# Side-chain changes in a minibinder against a DUF3224 domain-containing protein

The target is a DUF3224 domain-containing protein.

Target sequence: MTTVTGTFDITRWDEDTYEEAEGGKLGRVVVGKTFHGGVEGTSTANLLTAVSPVPTSAAYVAIERVTATLGDRSGTFVLRHTAIGSAEGGEMDIAVVPDTATGQLTGLRGQLAITRHDDGSHTYSFEYSLT

Starting minibinder: SRYSARMRAAAREVSREIMDAAAARLVARGKGPGTRTYRDFQRRRASGRRFLDNYLDKNIGLFTGENVKELVAKVVRQDVMQRLV

Computed backbone of the complex, before any changes:
Amino acid sequence: MTTVTGTFDITRWDEDTYEEAEGGKLGRVVVGKTFHGGVEGTSTANLLTAVSPVPTSAAYVAIERVTATLGDRSGTFVLRHTAIGSAEGGEMDIAVVPDTATGQLTGLRGQLAITRHDDGSHTYSFEYSLT
Amino acid sequence: SRYSARMRAAAREVSREIMDAAAARLVARGKGPGTRTYRDFQRRRASGRRFLDNYLDKNIGLFTGENVKELVAKVVRQDVMQRLV
Repeated sequence: MTTVTGTFDITRWDEDTYEEAEGGKLGRVVVGKTFHGGVEGTSTANLLTAVSPVPTSAAYVAIERVTATLGDRSGTFVLRHTAIGSAEGGEMDIAVVPDTATGQLTGLRGQLAITRHDDGSHTYSFEYSLT
Repeated sequence: SRYSARMRAAAREVSREIMDAAAARLVARGKGPGTRTYRDFQRRRASGRRFLDNYLDKNIGLFTGENVKELVAKVVRQDVMQRLV
């Protein structure tokens, strides 16, 4: 397993609520990212969201395709996200979908961890293998 | 401007109300002052306040008296979601 780190910027955040009812809103968000550091590239993620009437309580699932270079290897791969949060805290799991990597990244497996800082910046840690 | 200053104050008050209500929910669930859950929430709340201030610095022109409540709720949700994406 190899671990790389870096930052990313959010370059797109397009929201669309498709259902509002008692208990909250269901929606879709398209998120664009640019990755820097150990991962260099761009991505688009499609989120399905549930937001509650309590703004601190929400969840999403997502599929994200990344086009990037890791070291001297280039290709694409797909990440699957699950995340849930409330005032009590939250959980997040982001992993490479097996057998979705292309090009020089063929065989990529991995887990992504994200930290959002007080200044709004994002850092990540990507633990991966190529086999 | 004086209008921008008043709007920033209004937005911060809405955020405080949202976060006070969330804190009250924690207390009601036995997660009040003295618990790790409450301390962690207060840290995220402080960070979320800075997120809101940064959003206001870039987007104050979007806020009106009519939309401040809805927009602040949206910003709080975006802060939550961005910690997870």

All structures and effects of sequence changes described here come from computational prediction, not measurement.

## The binder's C-terminal segment and the target's Ala87–Glu88 loop

The first step, Gln78Tyr, replaces a residue of binder helix 3 that rests against the target's Trp13. Scored against the target, the variant shows no change in predicted affinity. The tyrosine also lies on Trp13, apparently adding little, and the starting design remains the running best.

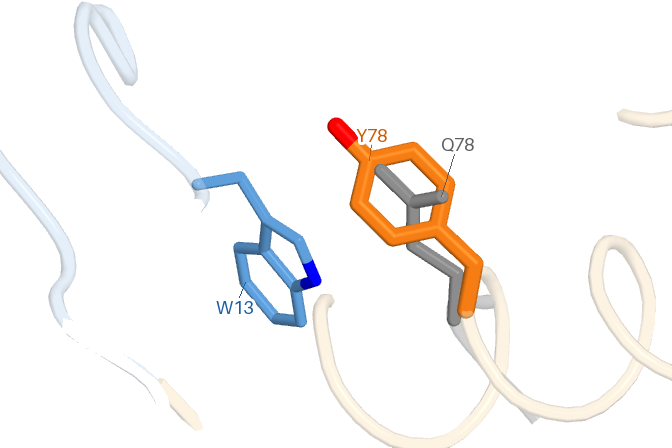
Gln78Tyr beside target Trp13, with the old side chain in gray, the new one in orange and target residues in blue. In every panel, a dashed line is a polar contact in that particular model; a bond that most other predictions lack is treated as absent in the text.

Leu26Glu/Arg29Leu/Phe41Tyr alters helices 1 and 2, where Leu26 touches the target's Ala87 and Glu88, Arg29 forms a salt bridge with Glu88, and Phe41 meets Ala87. Weaker binding is computed. The binder shifts, bringing Glu26 to target Val54 and Tyr41 to Pro55, while Leu29 has no stable partner. Exchanging a positive charge for a negative one near Glu88 may be responsible, although no change is isolated.

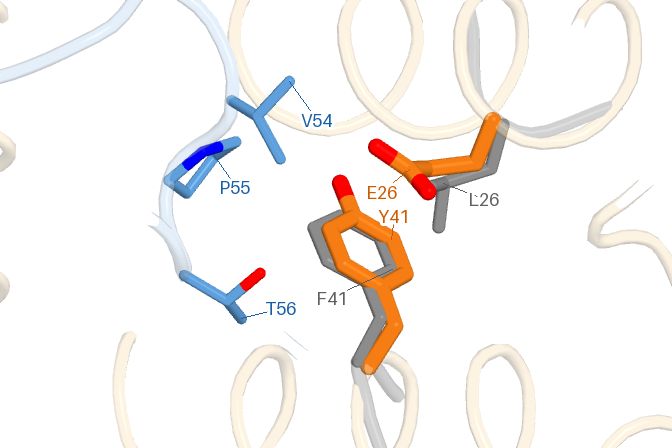
Leu26Glu and Phe41Tyr near target Val54, Pro55 and Thr56, with the old binder superposed on the new pose.

Arg29His/Val76Asp/Val85Tyr involves the same salt bridge, a helix 3 contact with target Pro55, and the terminal valine, which sits against target Trp13, Leu47 and Tyr60. This binder is predicted to be a far weaker hit than the running best. It cannot be placed reliably on the target, so the new contacts are unknown. A lost salt bridge, a charge on a nonpolar surface or a crowded terminus could each contribute.

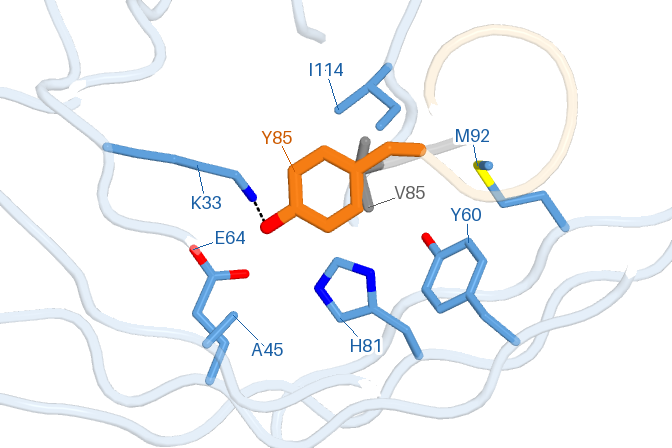
Val85Tyr with target residues including Lys33, Tyr60, His81 and Met92.

Leu84Phe enlarges a helix 3 residue that contacts the target's Tyr60, Ala83 and Met92 and hydrogen-bonds to Tyr60 through its backbone. It is likely an improvement and becomes the running best. Phenylalanine keeps these interactions and reaches target Gly90, suggesting that a longer hydrophobic side chain fills the site better.

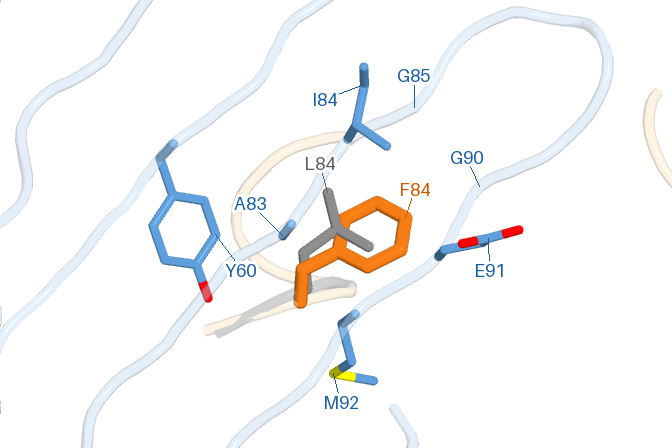
Leu84Phe among target Tyr60, Ala83, Gly90 and Met92.

## The faces of helices 1 and 2

In helix 2, Arg44Met removes a hydrogen bond to the backbone of target Ala87. The variant shows a loss in predicted affinity. Methionine only grazes target Thr56, and its inability to donate a side-chain hydrogen bond probably explains the decline.

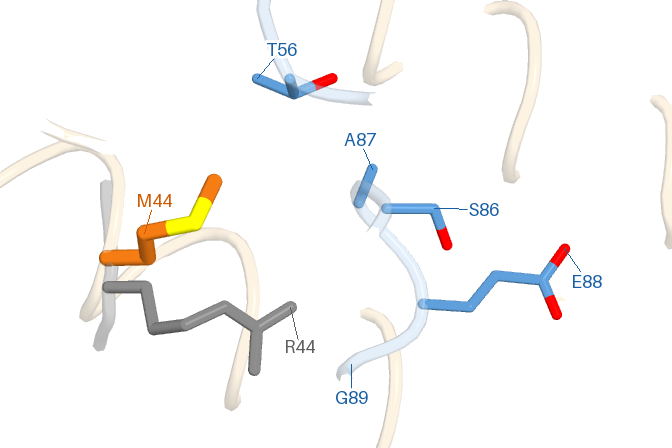
Arg44Met near target Thr56, Ala87 and Glu88.

Ser47Arg lengthens a helix 2 residue lying against target Asp118. Computed binding is essentially unaltered. The arginine touches Asp118 but also approaches the target's positive Arg116, so attraction and repulsion may cancel. Ser47 stays.

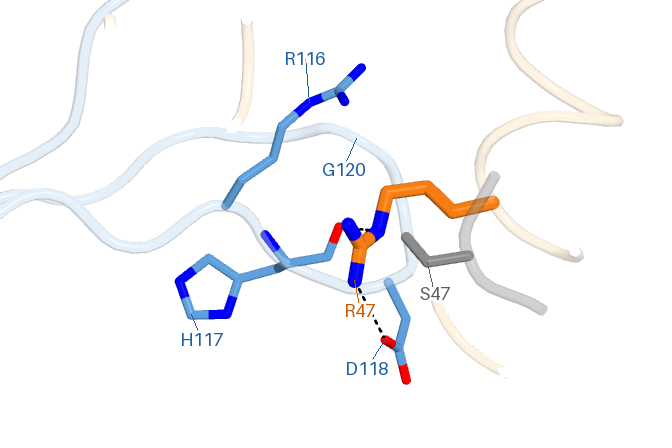
Ser47Arg beside target Arg116 and Asp118.

Arg25Asn shortens a helix 1 residue that reaches target Val54. The resulting binder is a comparable hit to the running best in the prediction. Asparagine makes no lasting contact, implying that the original one contributes little.

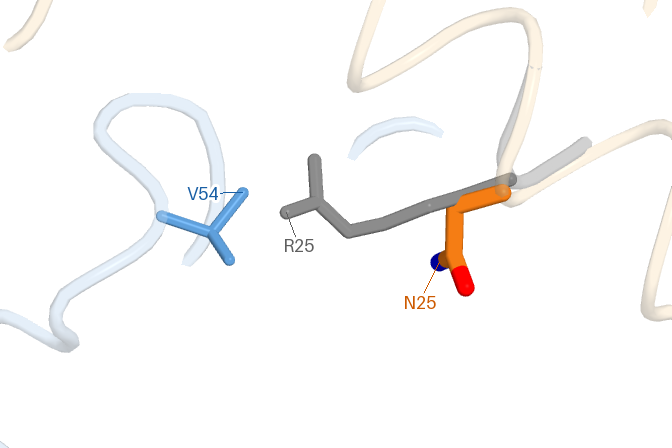
Arg25Asn near target Val54.

Nearby, Ala22Asn replaces a residue that just brushes the target's Thr56 and Ala87. It is likely a wash. Asparagine hydrogen-bonds to Thr56 and leans on Ala87, but the bond may only repay the cost of displacing water.

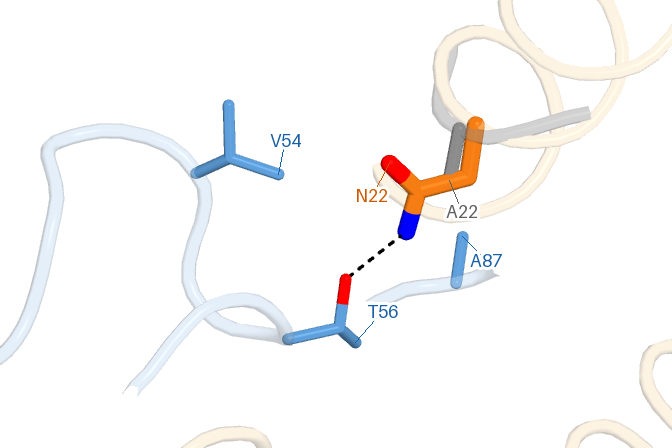
Ala22Asn with target Val54, Thr56 and Ala87.

Met19Tyr changes another helix 1 contact with target Thr56. Scoring the variant predicts no change in affinity. Tyrosine retains the contact, so the position seems tolerant. The running best still carries only Leu84Phe.

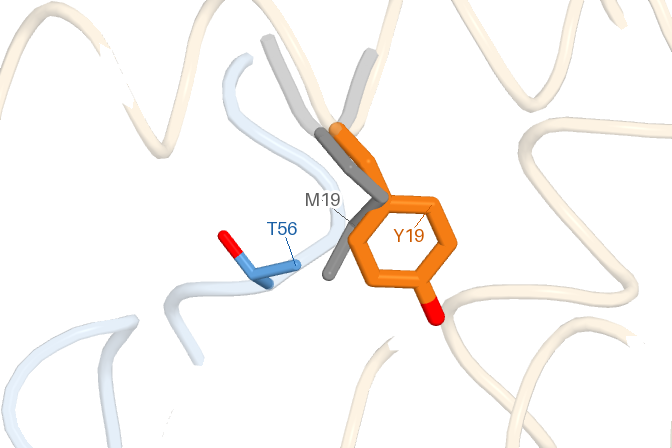
Met19Tyr beside target Thr56.

## Helix 3 around the target's Tyr60

Phe84Met revisits the binder residue set against target Tyr60, Ala83, Gly90 and Met92. Binding is computed to be about the same, and phenylalanine stays. Methionine keeps Tyr60 and Ala83 and trades the other partners for the target's Ile84. Neither an aromatic ring nor the Gly90 contact therefore appears essential.

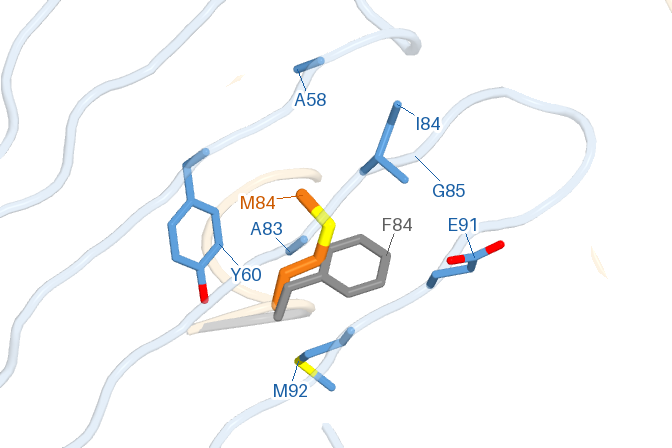
Phe84Met among target Tyr60, Ala83, Ile84 and Met92.

Met81Ile substitutes a branched side chain for a flexible one that touches target Trp13 and Thr49. The binder is predicted to be a far stronger hit and becomes the running best. Isoleucine keeps both partners and adds Tyr60, while the binder's Ala73, Val76 and Phe84 gain contacts with target Pro55, Thr56 and Ile84, respectively. Its compact shape plausibly lets the whole helix seat more closely.

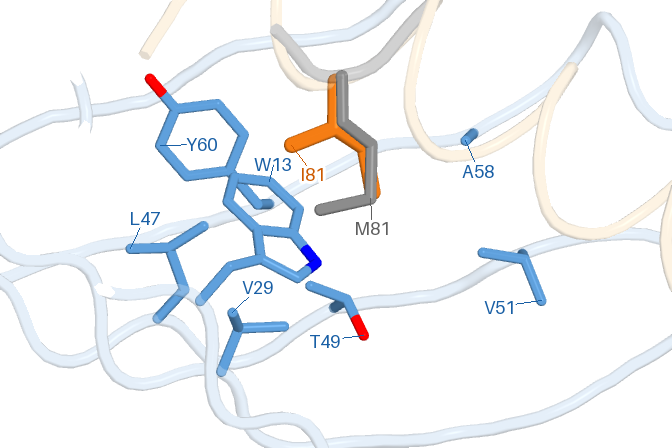
Met81Ile among target Trp13, Thr49 and Tyr60.

## Helix 2 and the polar rim

Ile60Pro alters a binder residue in helix 2 with no persistent target contact. It is likely neutral. Proline also makes none, and although the backbone hydrogen bond from binder Val85 to target Tyr60 disappears, the model seems to tolerate this usually helix-disrupting residue away from the interface.

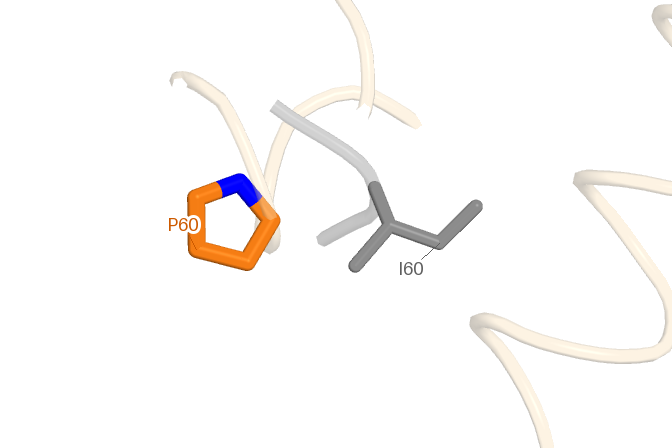
Ile60Pro in the binder, with no target residue near enough to draw.

Ser47Pro replaces a serine that now hydrogen-bonds to target Asp118. The variant shows no appreciable change in predicted affinity. Proline touches Asp118 without that bond, which suggests the bond is dispensable.

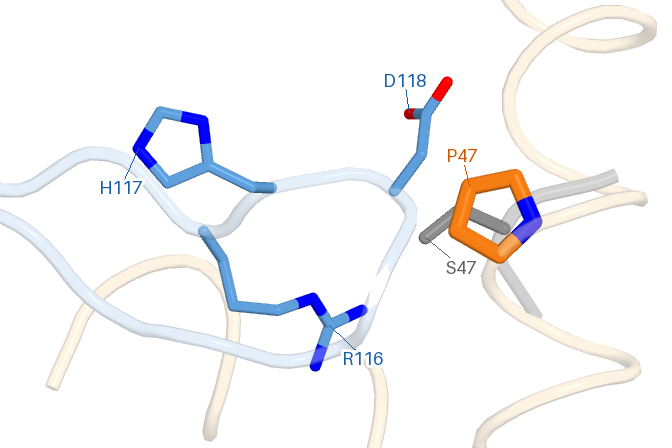
Ser47Pro beside target Arg116, His117 and Asp118.

In helix 3, Lys74Ser removes a salt bridge with target Glu15. Computed binding is again unaltered. Serine scarcely reaches Glu15, and the bridge from binder Glu70 to target Lys25 also goes, so these pairs probably add little. The running best remains Met81Ile/Leu84Phe.

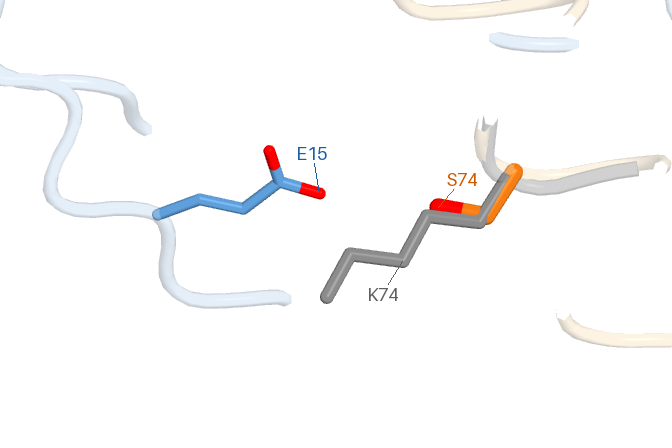
Lys74Ser near target Glu15.

Arg44Glu reverses the charge of the residue bonded to the target's Ala87 backbone. This binder is a weaker predicted hit than the running best. Glutamate finds no stable partner, and binder Val76 loses target Thr56. Since neutral methionine also fares worse, the missing hydrogen bond is a likelier common cause than charge repulsion.

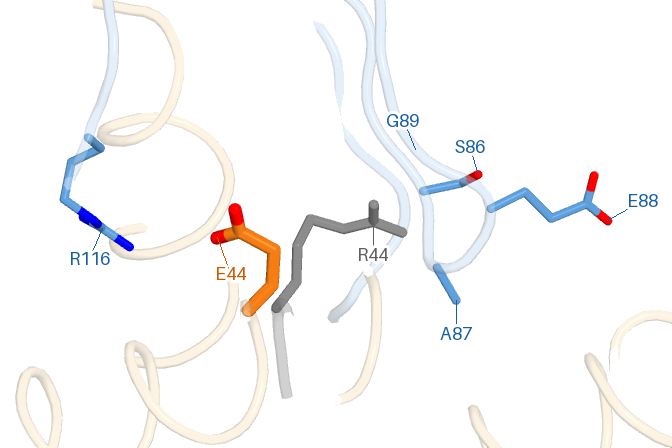
Arg44Glu near target Ala87, Glu88 and Arg116.

## The target's loops and the adjoining strands

Leu26Tyr/Phe41Ile/Ile81Phe changes the binder's packing against target Ala87 and Glu88 (Leu26), Ala87 (Phe41), and Trp13, Thr49 and Tyr60 (Ile81). It is likely a large setback. Tyr26 moves to target Val54, Ile41 only skims Val54 and Thr56, and Phe81 adds Val51 and Ala58. The binder's Arg29 salt bridge and Arg44 hydrogen bond both vanish. A disturbed grip on the Ala87–Glu88 loop may outweigh the added contacts, but no single change can be blamed.

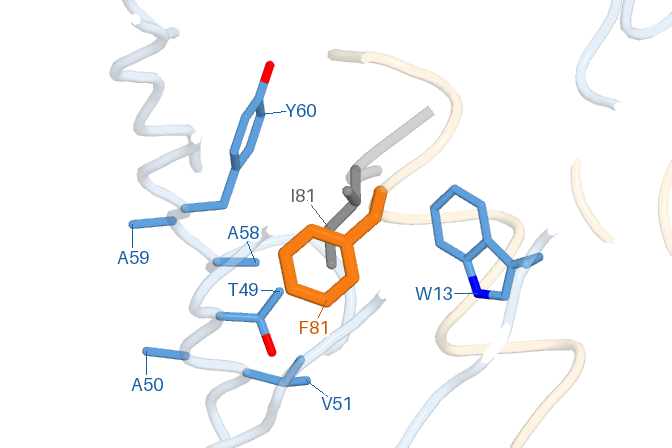
Ile81Phe among target Trp13, Thr49, Val51, Ala58 and Tyr60.

Phe41Tyr, now alone, adds a hydroxyl to the ring resting on target Ala87. The variant shows no change in predicted affinity and is not kept. Tyrosine preserves the contact, which points to positions 26 and 29 as the likelier source of the loss in the second step.

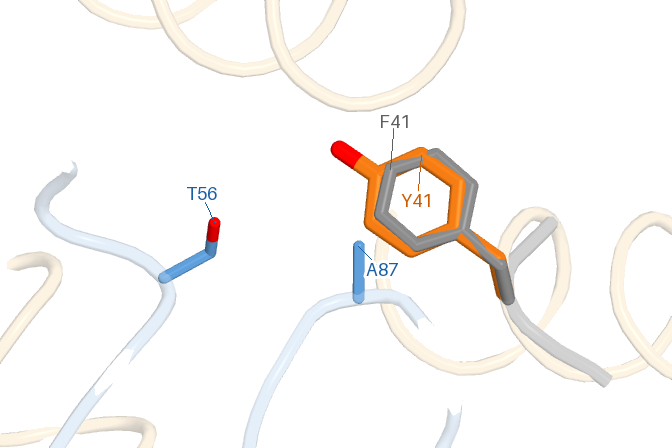
Phe41Tyr beside target Thr56 and Ala87.

Met19His/Gly61Ala/Arg77Ser combines a change in each helix. Met19 touches target Thr56, Gly61 has no steady partner, and Arg77 lies on target Val51 and Pro55, close to the like-charged Lys25. Tighter binding is computed, and this becomes the running best. His19 only grazes Thr56, Ala61 stays off the target, Ser77 retains Val51, and binder Ile81 gains target Ala58. Relief of repulsion from Lys25 and alanine's preference for helices are both plausible reasons, but the changes are not separated.

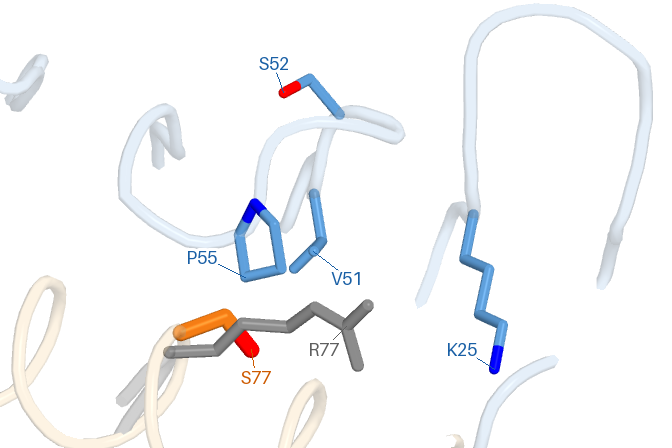
Arg77Ser near target Lys25, Val51, Ser52 and Pro55.

## What the target wants from a binder

The best design overall is Met19His/Gly61Ala/Arg77Ser/Met81Ile/Leu84Phe. Its interface is confidently modelled, and it is predicted to bind far better than the starting design.

Final sequence: SRYSARMRAAAREVSREIHDAAAARLVARGKGPGTRTYRDFQRRRASGRRFLDNYLDKNIALFTGENVKELVAKVVSQDVIQRFV

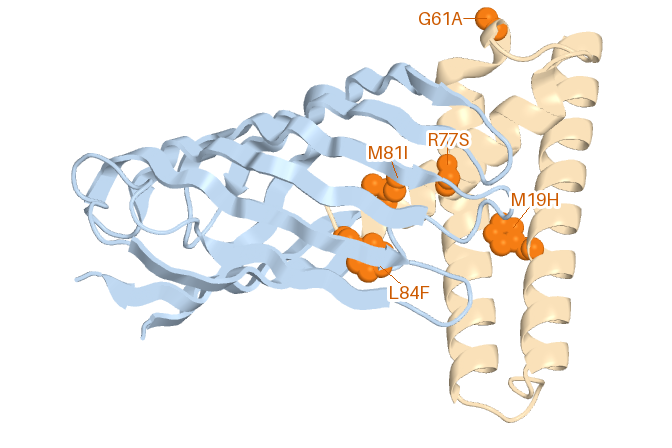
The final complex, with the target in pale blue, the binder in pale orange and side chains that differ from the start as orange spheres.

The predictions favor a hydrophobic end to helix 3, fitted against the target's Trp13 and Tyr60. They prefer isoleucine to methionine at binder position 81, and a long nonpolar side chain at 84, where phenylalanine and methionine perform similarly. Val76 and Val85 extend this surface, although neither is tested alone.

At the target's Ala87–Glu88 loop, the predictions favor Arg44 as a hydrogen-bond donor and accept phenylalanine or tyrosine at binder position 41. Combined changes also suggest keeping Leu26 and Arg29. Serine at 77, near target Lys25, is supported only alongside His19 and Ala61.

Binder positions 19, 22, 25, 47, 60, 74 and 78 accept the single substitutions tried without a clear predicted gain or loss. The models argue chiefly against replacing Arg44 with methionine or glutamate, and against combinations that loosen the hold on the Ala87–Glu88 loop, even when they add contacts elsewhere.